The surface this nanobody covers is a patch of strands and adjoining loops, where hydrophobic side chains lie among polar and charged ones. It belongs to an FHA domain-containing protein from a Gammaproteobacteria bacterium.

Target sequence: MAKLILTHDGVNLRDYPLDKDRVSLGRKPENEIQLDDAAVSSTHVVFDRVESSYLEDHYDYYIEDMNSTNGTMVNAIGVDRQLLKHGDVVQVGKHKFLFDSGTGELAETAIYLPDND

Starting nanobody: QVKLQQSGGGLVQPGGSLRLSCAASESIPGDYVMGWYRQAPGNQRELVATIFEDGRMQYADSVKGRFTISRDNAKNTVYLQMNNLEPGDTAVYYCNLLVLSRTGTIESYWGQGTQVTVSS

Structure prediction before any mutation:
């Protein structure tokens, strides 16, 4: 199961599953992921999962900036719409998220690891 | 506003032990993470140990087996027991509290720092 991992100063704070075909992220409470951050637009970015044409029951995940005021970065580069790869760092406002595709090992040793259960 | 009061630290010989304490001034709302960081002169600050609200504990590889983080919930206090100290453990140690709201707001609070010196 793919997820976003909120990180801060090398500590993994919270997991946000990408368990719907579209997960929105923004300042307003209507978003599946709400960020209380003045630099974040009302609906800032969406994460779309698309079934892979290669593997049954396997998904590709896309990030799409929803014409946000301050933009969205992936690995420190501004993006409009982009395929996410395992280990990508997504930045929205002051928040950084690590994309975990659920199929790979994260490259950095984070002191906090997701729950194994 | 939460304040973190550190105690402990000082000068110790190699192989010795110290215990650091960090007391929060009030109860902490929401989800939180407490931990210890250290910074030696000329180096970047590094994470040493973390204790989560649910009691999970994690350590930097450099201190595993030698340092133990623990918590006394009744006193709102976190401890770092440091055993078998080495000269490379010499640093200023900072207590940190991260409070995470349901909406992803992160508030970070730091203790005042305490010097740990390992020297013969």
């Amino acid at each position: 199961m793919a997820k976003l991992i909120l990180t801060h100063d090398g500590v993994n704070l919270r997991d946000y599953p990408l368990d719907k075909d579209r997960v929105s992220l923004g300042r307003k409470p209507e978003n599946e992921i709400q960020l209380d951050d003045a630099a974040v637009s009302s609906t800032h970015v969406v994460f779309d999962r698309v079934e892979s044409s290669y593997l049954e029951d396997h998904y590709d995940y896309y990030i799409e900036d929803m014409n946000s005021t301050n933009g969205t970065m992936v690995n420190a580069i501004g993006v409009d719409r982009q395929l996410l790869k395992h280990g990508d760092v997504v930045q929205v406002g002051k928040h950084k998220f690590l994309f975990d595709s659920g199929t790979g090992e994260l490259a950095e040793t984070a002191i906090y690891l997701p729950d194994n259960d | 506003q939460v304040k973190l009061q550190q105690s402990g630290g000082g000068l110790v010989q190699p192989g010795g032990s110290l215990r650091l304490s960090c007391a929060a001034s009030e109860s902490i709302p929401g989800d939180y993470v407490m931990g210890w960081y250290r910074q030696a002169p000329g180096n970047q600050r590094e994470l040493v140990a973390t204790i989560f609200e649910d009691g999970r504990m994690q350590y930097a590889d450099s201190v595993k087996g030698r340092f133990t983080i623990s918590r006394d919930n009744a006193k709102n206090t976190v401890y770092l027991q440091m055993n078998n100290l080495e000269p490379g453990d010499t640093a200023v140690y900072y207590c940190n509290l991260l409070v995470l709201s349901r909406t992803g707001t992160i508030e970070s609070y730091w203790g005042q720092g305490t010097q740990v010196t390992v020297s013969s």

All structures and outcomes here are computed predictions about the interface, not measurements. Residues are numbered sequentially along each chain, not by an antibody scheme. Each mutant is built on and compared with the reference, the best design so far.

Is it true that F52L + T105N would leave binding to the target unaffected?

Result: No, predicted binding rises sharply. The starting design cannot be placed reliably on the target, but this mutant can. In CDR3, N105 hydrogen-bonds to target D36 and K94, as suits an amide that both donates and accepts. In CDR2, L52 only grazes target N12 and L13. The swaps come together, so neither can claim the gain alone. Both enter the reference.

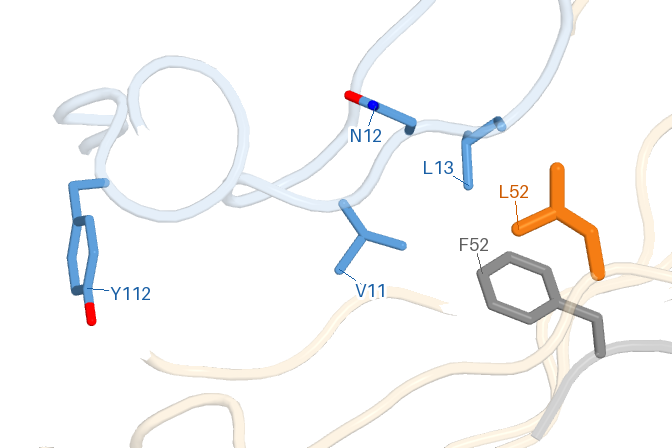
F52L near target V11, N12 and L13, with the old side chain gray, the new one orange and target residues blue. In every panel, a dashed line is a polar contact in that particular model; only those that persist from model to model count as bonds in the text.

What is Q58Y likely to do to binding?

Result: Likely diminish it, by prediction. In CDR2, Q58 hydrogen-bonds to the backbone of target G10 and N12 and rests against target I111. Tyrosine holds no lasting contact. The binder shifts, its L100 gaining a backbone hydrogen bond to target R14 while its N105 loses target K94. The rigid ring probably cannot reproduce the amide's bonds. Q58 stays.

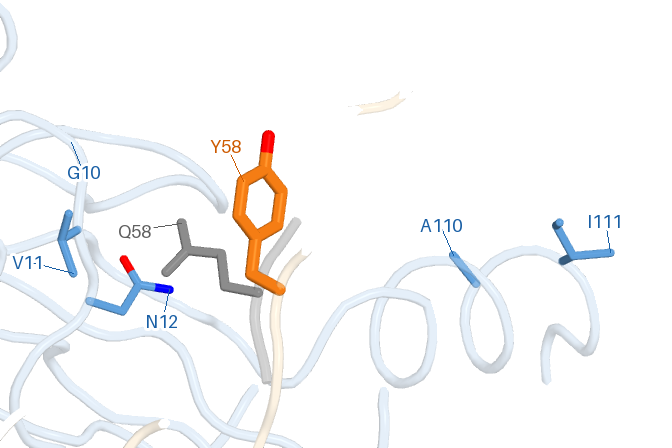
Q58Y beside target G10, N12 and I111.

What would you expect if Y59S + L100Y were applied to the binder?

Result: Expect much weaker binding. In the reference, Y59 of CDR2 has no stable partner, while L100 of CDR3 lies against target L13 and R14. The mutant has no dependable placement. Tyrosine may be too bulky for the leucine's niche, although a contribution from Y59S cannot be excluded. Neither swap is kept.

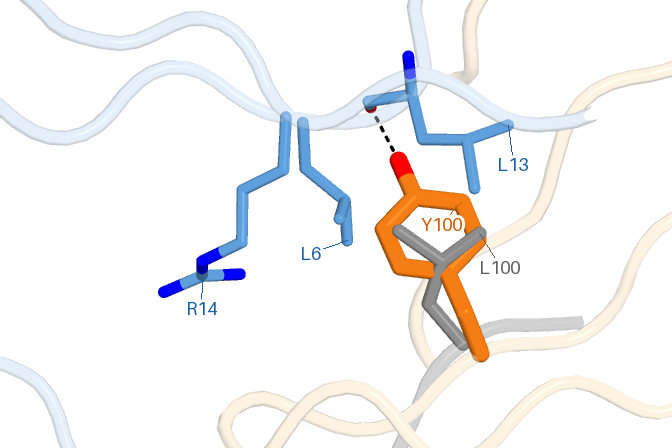
L100Y among target L6, L13 and R14.

With G104H, is binding to the target tightened or loosened?

Result: Greatly loosened, by the look of the prediction. G104 in CDR3 hydrogen-bonds through its backbone to target H95, and with histidine there, no convincing complex emerges. Where the backbone comes this close to the target, there may be too little room for a ring. The swap is dropped.

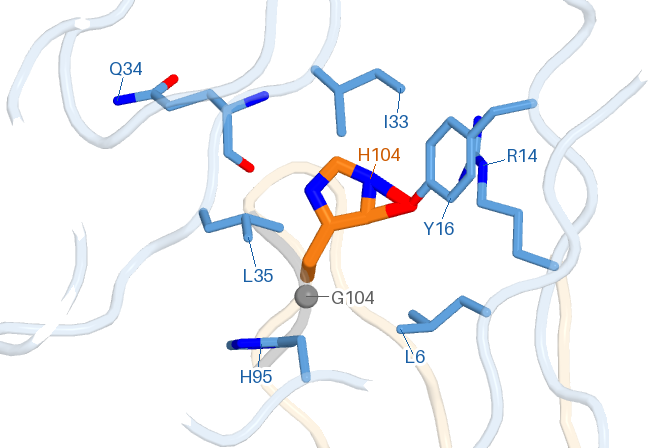
G104H near target L6, Y16, L35 and H95.

Is it true that R56Y + R102L would leave binding unaffected?

Result: No, predicted binding drops steeply. R56 in CDR2 forms a salt bridge with target D15, though it also sits near the like charge of target K3. R102 in CDR3 hydrogen-bonds to target Q34 and, through its backbone, to target R14. With both arginines replaced, the binder's position becomes uncertain. Lost polar contacts may be responsible, but the damage cannot be assigned to either swap. The reference stands.

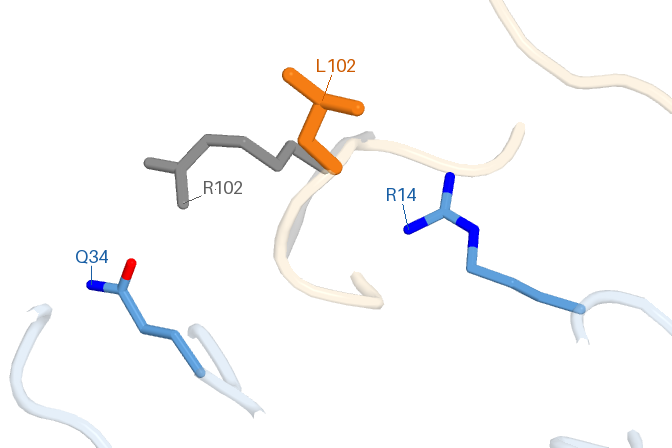
R102L beside target R14 and Q34.

What is G104A likely to do to binding?

Result: Likely enhance it, in the model. Alanine keeps this CDR3 position's backbone hydrogen bond to target H95. The binder moves, and its N105 loses the bond to target K94, so the contacts do not explain the gain. Perhaps a methyl group steadies the loop or fills a space too small for histidine. A104 joins the reference.

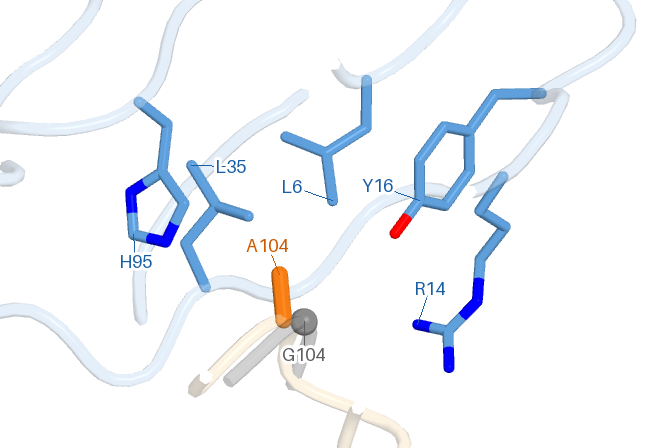
G104A near target L6, Y16, L35 and H95.

What would you expect if V33A were applied to the binder?

Result: Expect stronger binding, probably. V33 in CDR1 presses against target L13, whereas alanine only brushes target V11 and L13. The new contacts appear in the framework: Y37 meets target D9 and hydrogen-bonds to its backbone, and L47 settles against target G10. Binder R56 is no longer close to target K3, and binder T103 loses contact with target L35. The smaller side chain may let the framework draw nearer to the target's loop. A33 is carried forward.

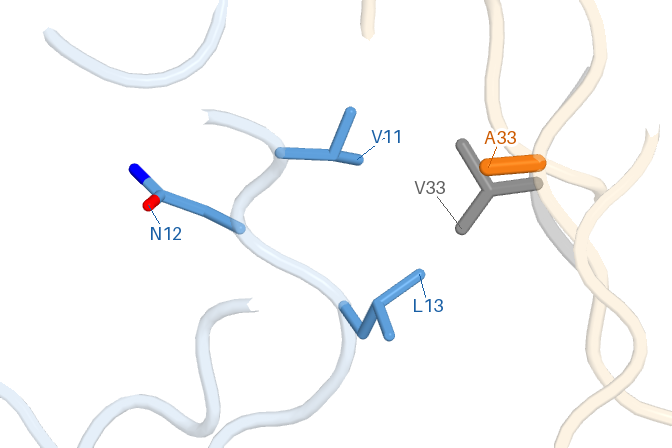
V33A facing target V11, N12 and L13.

With M57L, is binding tightened or loosened?

Result: Seemingly neither, as modelled. Neither residue at this CDR2 position engages the target consistently. Elsewhere, binder L47 parts from target G10 and binder R56 loses its salt bridge with target D15, which suggests that neither contact is essential. The reference keeps M57.

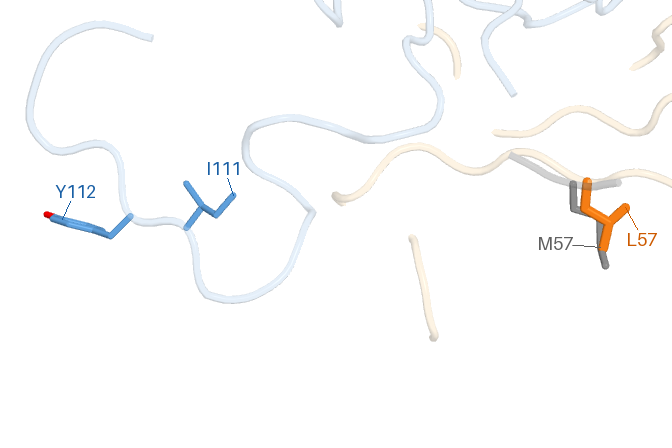
M57L near target I111 and Y112.

Is it true that N105H would leave binding unaffected?

Result: Yes, predicted binding is essentially unaffected. N105 in CDR3 hydrogen-bonds to target D36, which histidine hardly touches, and binder L47 again loses target G10. The hydrogen bond appears to be worth little here, perhaps because water can satisfy the same groups. The swap is not adopted.

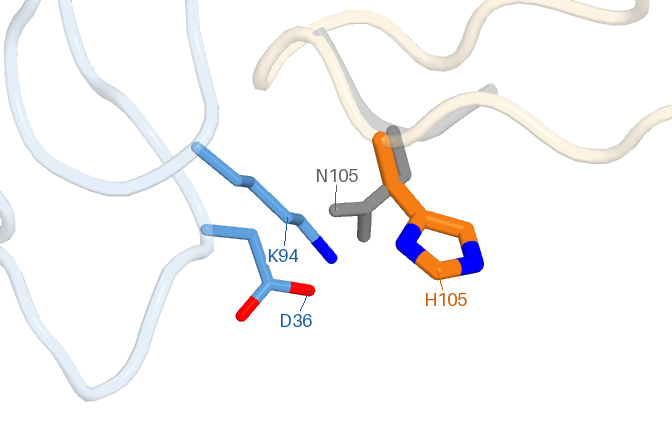
N105H beside target D36 and K94.

What is L100D likely to do to binding?

Result: Likely diminish it severely, by prediction. L100 in CDR3 nestles against target L6, L13 and R14. Aspartate exchanges that packing for a salt bridge with R14. Binder T103 and A104 gain contacts with target L35 and L6 respectively, while binder L47 loses target G10. The new ion pair probably cannot repay the cost of removing a hydrophobic side chain and placing a charge beside two leucines. L100 stays.

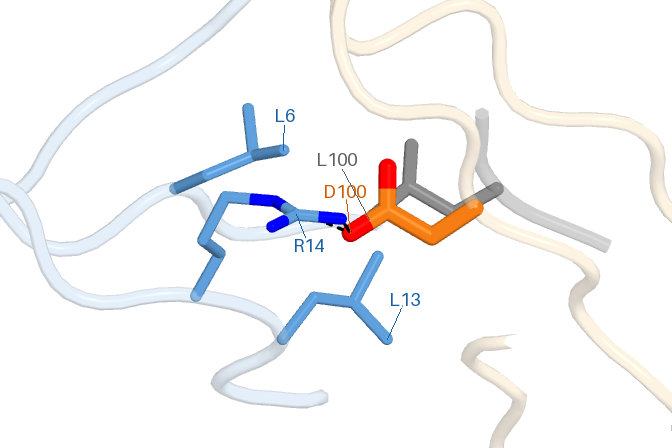
L100D among target L6, L13 and R14.

What would you expect if L52H were applied to the binder?

Result: Expect roughly unchanged binding. In the current reference, L52 of CDR2 leans on target L13. Histidine only skims target N12 and L13, and the bridge from binder R56 to target D15 disappears. This leucine's packing seems far less important than that of L100. The reference is unchanged.

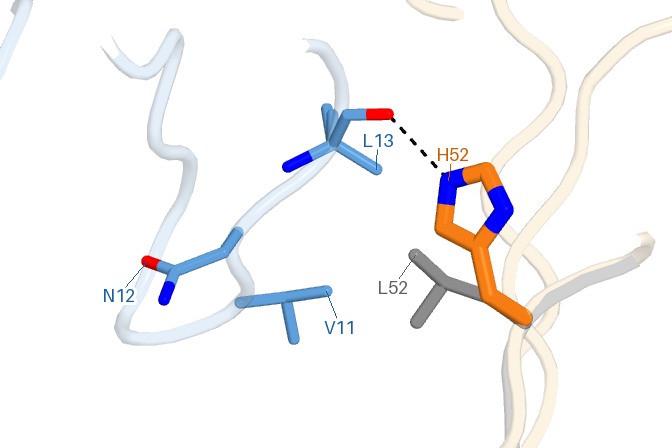
L52H near target V11, N12 and L13.

With Y59L, is binding tightened or loosened?

Result: Seemingly neither, in the prediction. The binder shifts, but neither tyrosine nor leucine at this CDR2 position maintains a contact with the target, so there is probably little to lose. Y59 is retained.

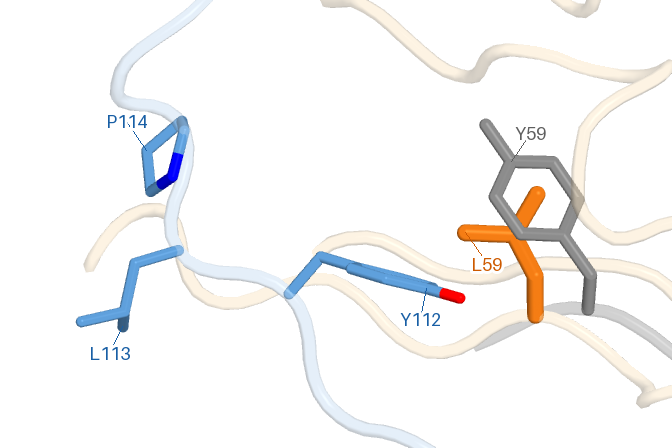
Y59L near target Y112, L113 and P114.

Is it true that R102F would leave binding unaffected?

Result: Yes, modelled binding is about the same. In this reference, R102 of CDR3 holds target R14 through a backbone hydrogen bond, and phenylalanine does likewise. A main-chain contact can survive a large change of side chain, which plausibly explains the tolerance. It also suggests that losing this charge is not enough to explain R56Y + R102L, though that mutant comes from an earlier reference. R102 stays.

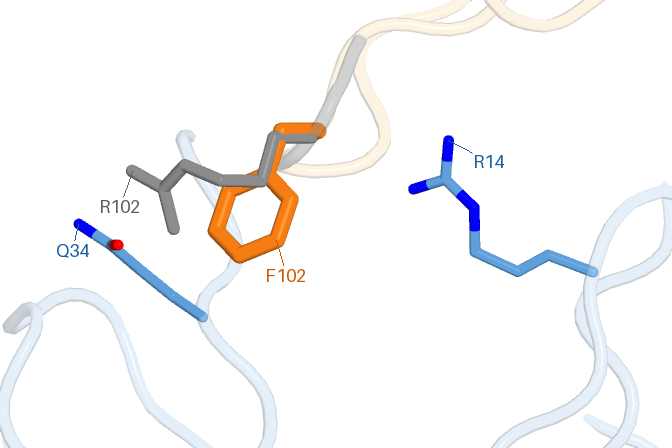
R102F beside target R14 and Q34.

What is Y32N + M57L likely to do to binding?

Result: Likely nothing, as computed. Position 32 in CDR1 and position 57 in CDR2 lack a persistent target partner both before and after the swaps. Lying in a CDR does not by itself make a residue part of the interface. Neither swap is kept.

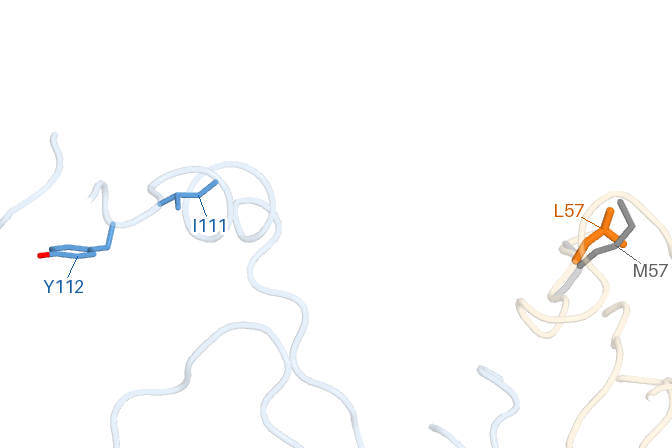
M57L with target I111 and Y112.

What would you expect if Y59F + N105D were applied to the binder?

Result: Expect little change in binding. Position 59 in CDR2 remains disengaged. In CDR3, the hydrogen bond from N105 to target D36 gives way to two neighboring negative charges. That looks unfavorable, and the contacts do not explain the absence of a penalty, though solvent may screen the repulsion. The reference stands.

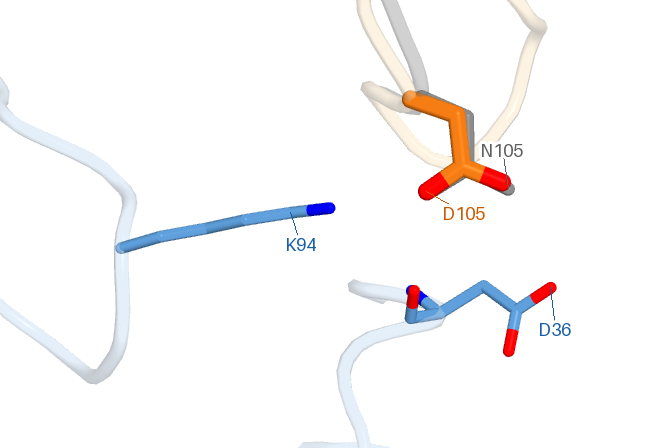
N105D beside target D36 and K94.

With M57Y, is binding tightened or loosened?

Result: Seemingly neither, by prediction. M57 in CDR2 has no regular partner, while tyrosine lies against target L113 and adds a hydrogen bond between their backbones. L113 is near the target's C-terminus, outside the main site, where the cost of ordering a possibly flexible tail could cancel the benefit. The swap is left out.

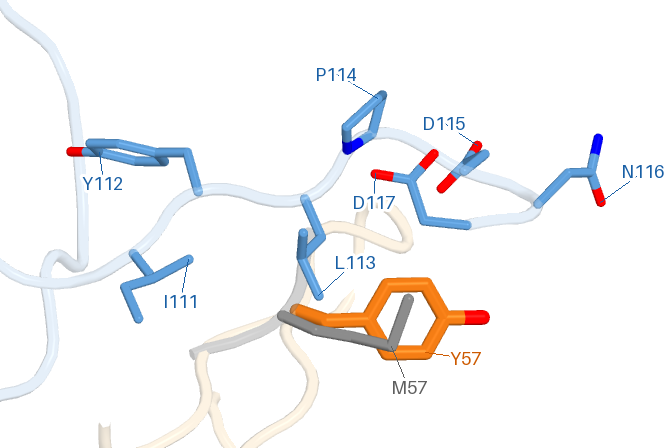
M57Y alongside target Y112, L113 and P114.

The best design overall carries V33A + F52L + G104A + T105N. It has a confidently modelled interface and is predicted to bind far better than the start.

Final nanobody: QVKLQQSGGGLVQPGGSLRLSCAASESIPGDYAMGWYRQAPGNQRELVATILEDGRMQYADSVKGRFTISRDNAKNTVYLQMNNLEPGDTAVYYCNLLVLSRTANIESYWGQGTQVTVSS

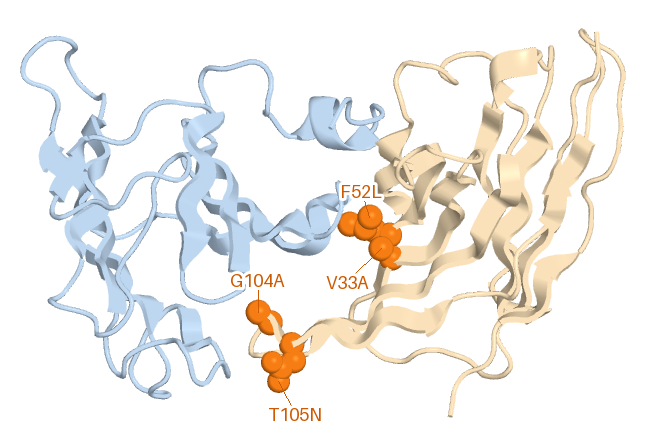
The whole final complex, with the target pale blue, the binder pale orange and the side chains that differ from the start as orange spheres.

The predictions favor a binder that covers the target's hydrophobic strand residues and surrounds them with backbone hydrogen bonds. In CDR3, L98, L100 and I106 together cover target L6, H8, V11, L13 and R14, and leucine is the best residue tried at position 100. The backbone of binder residues 101 to 104 bonds to target R14, D36 and H95. Position 102 accepts arginine or phenylalanine, but position 104 favors a small side chain, with alanine ahead of glycine.

Around target D9 to N12, the predictions favor glutamine at binder position 58 and alanine at 33, with framework Y37 and L47 against the target's loop. Binder D31 and R56 form salt bridges with target R14 and D15, though the first is untested and the second appears dispensable. L52 and N105 bring a large predicted gain as a pair, yet each tolerates the later replacements tried, as do binder positions 32, 57 and 59.

The swaps to avoid are aspartate at 100, histidine at 104 and tyrosine at 58, along with the pairs Y59S + L100Y and R56Y + R102L. On this surface, a good fit at the hydrophobic center appears to count for more than an added salt bridge or an extra contact at the edge.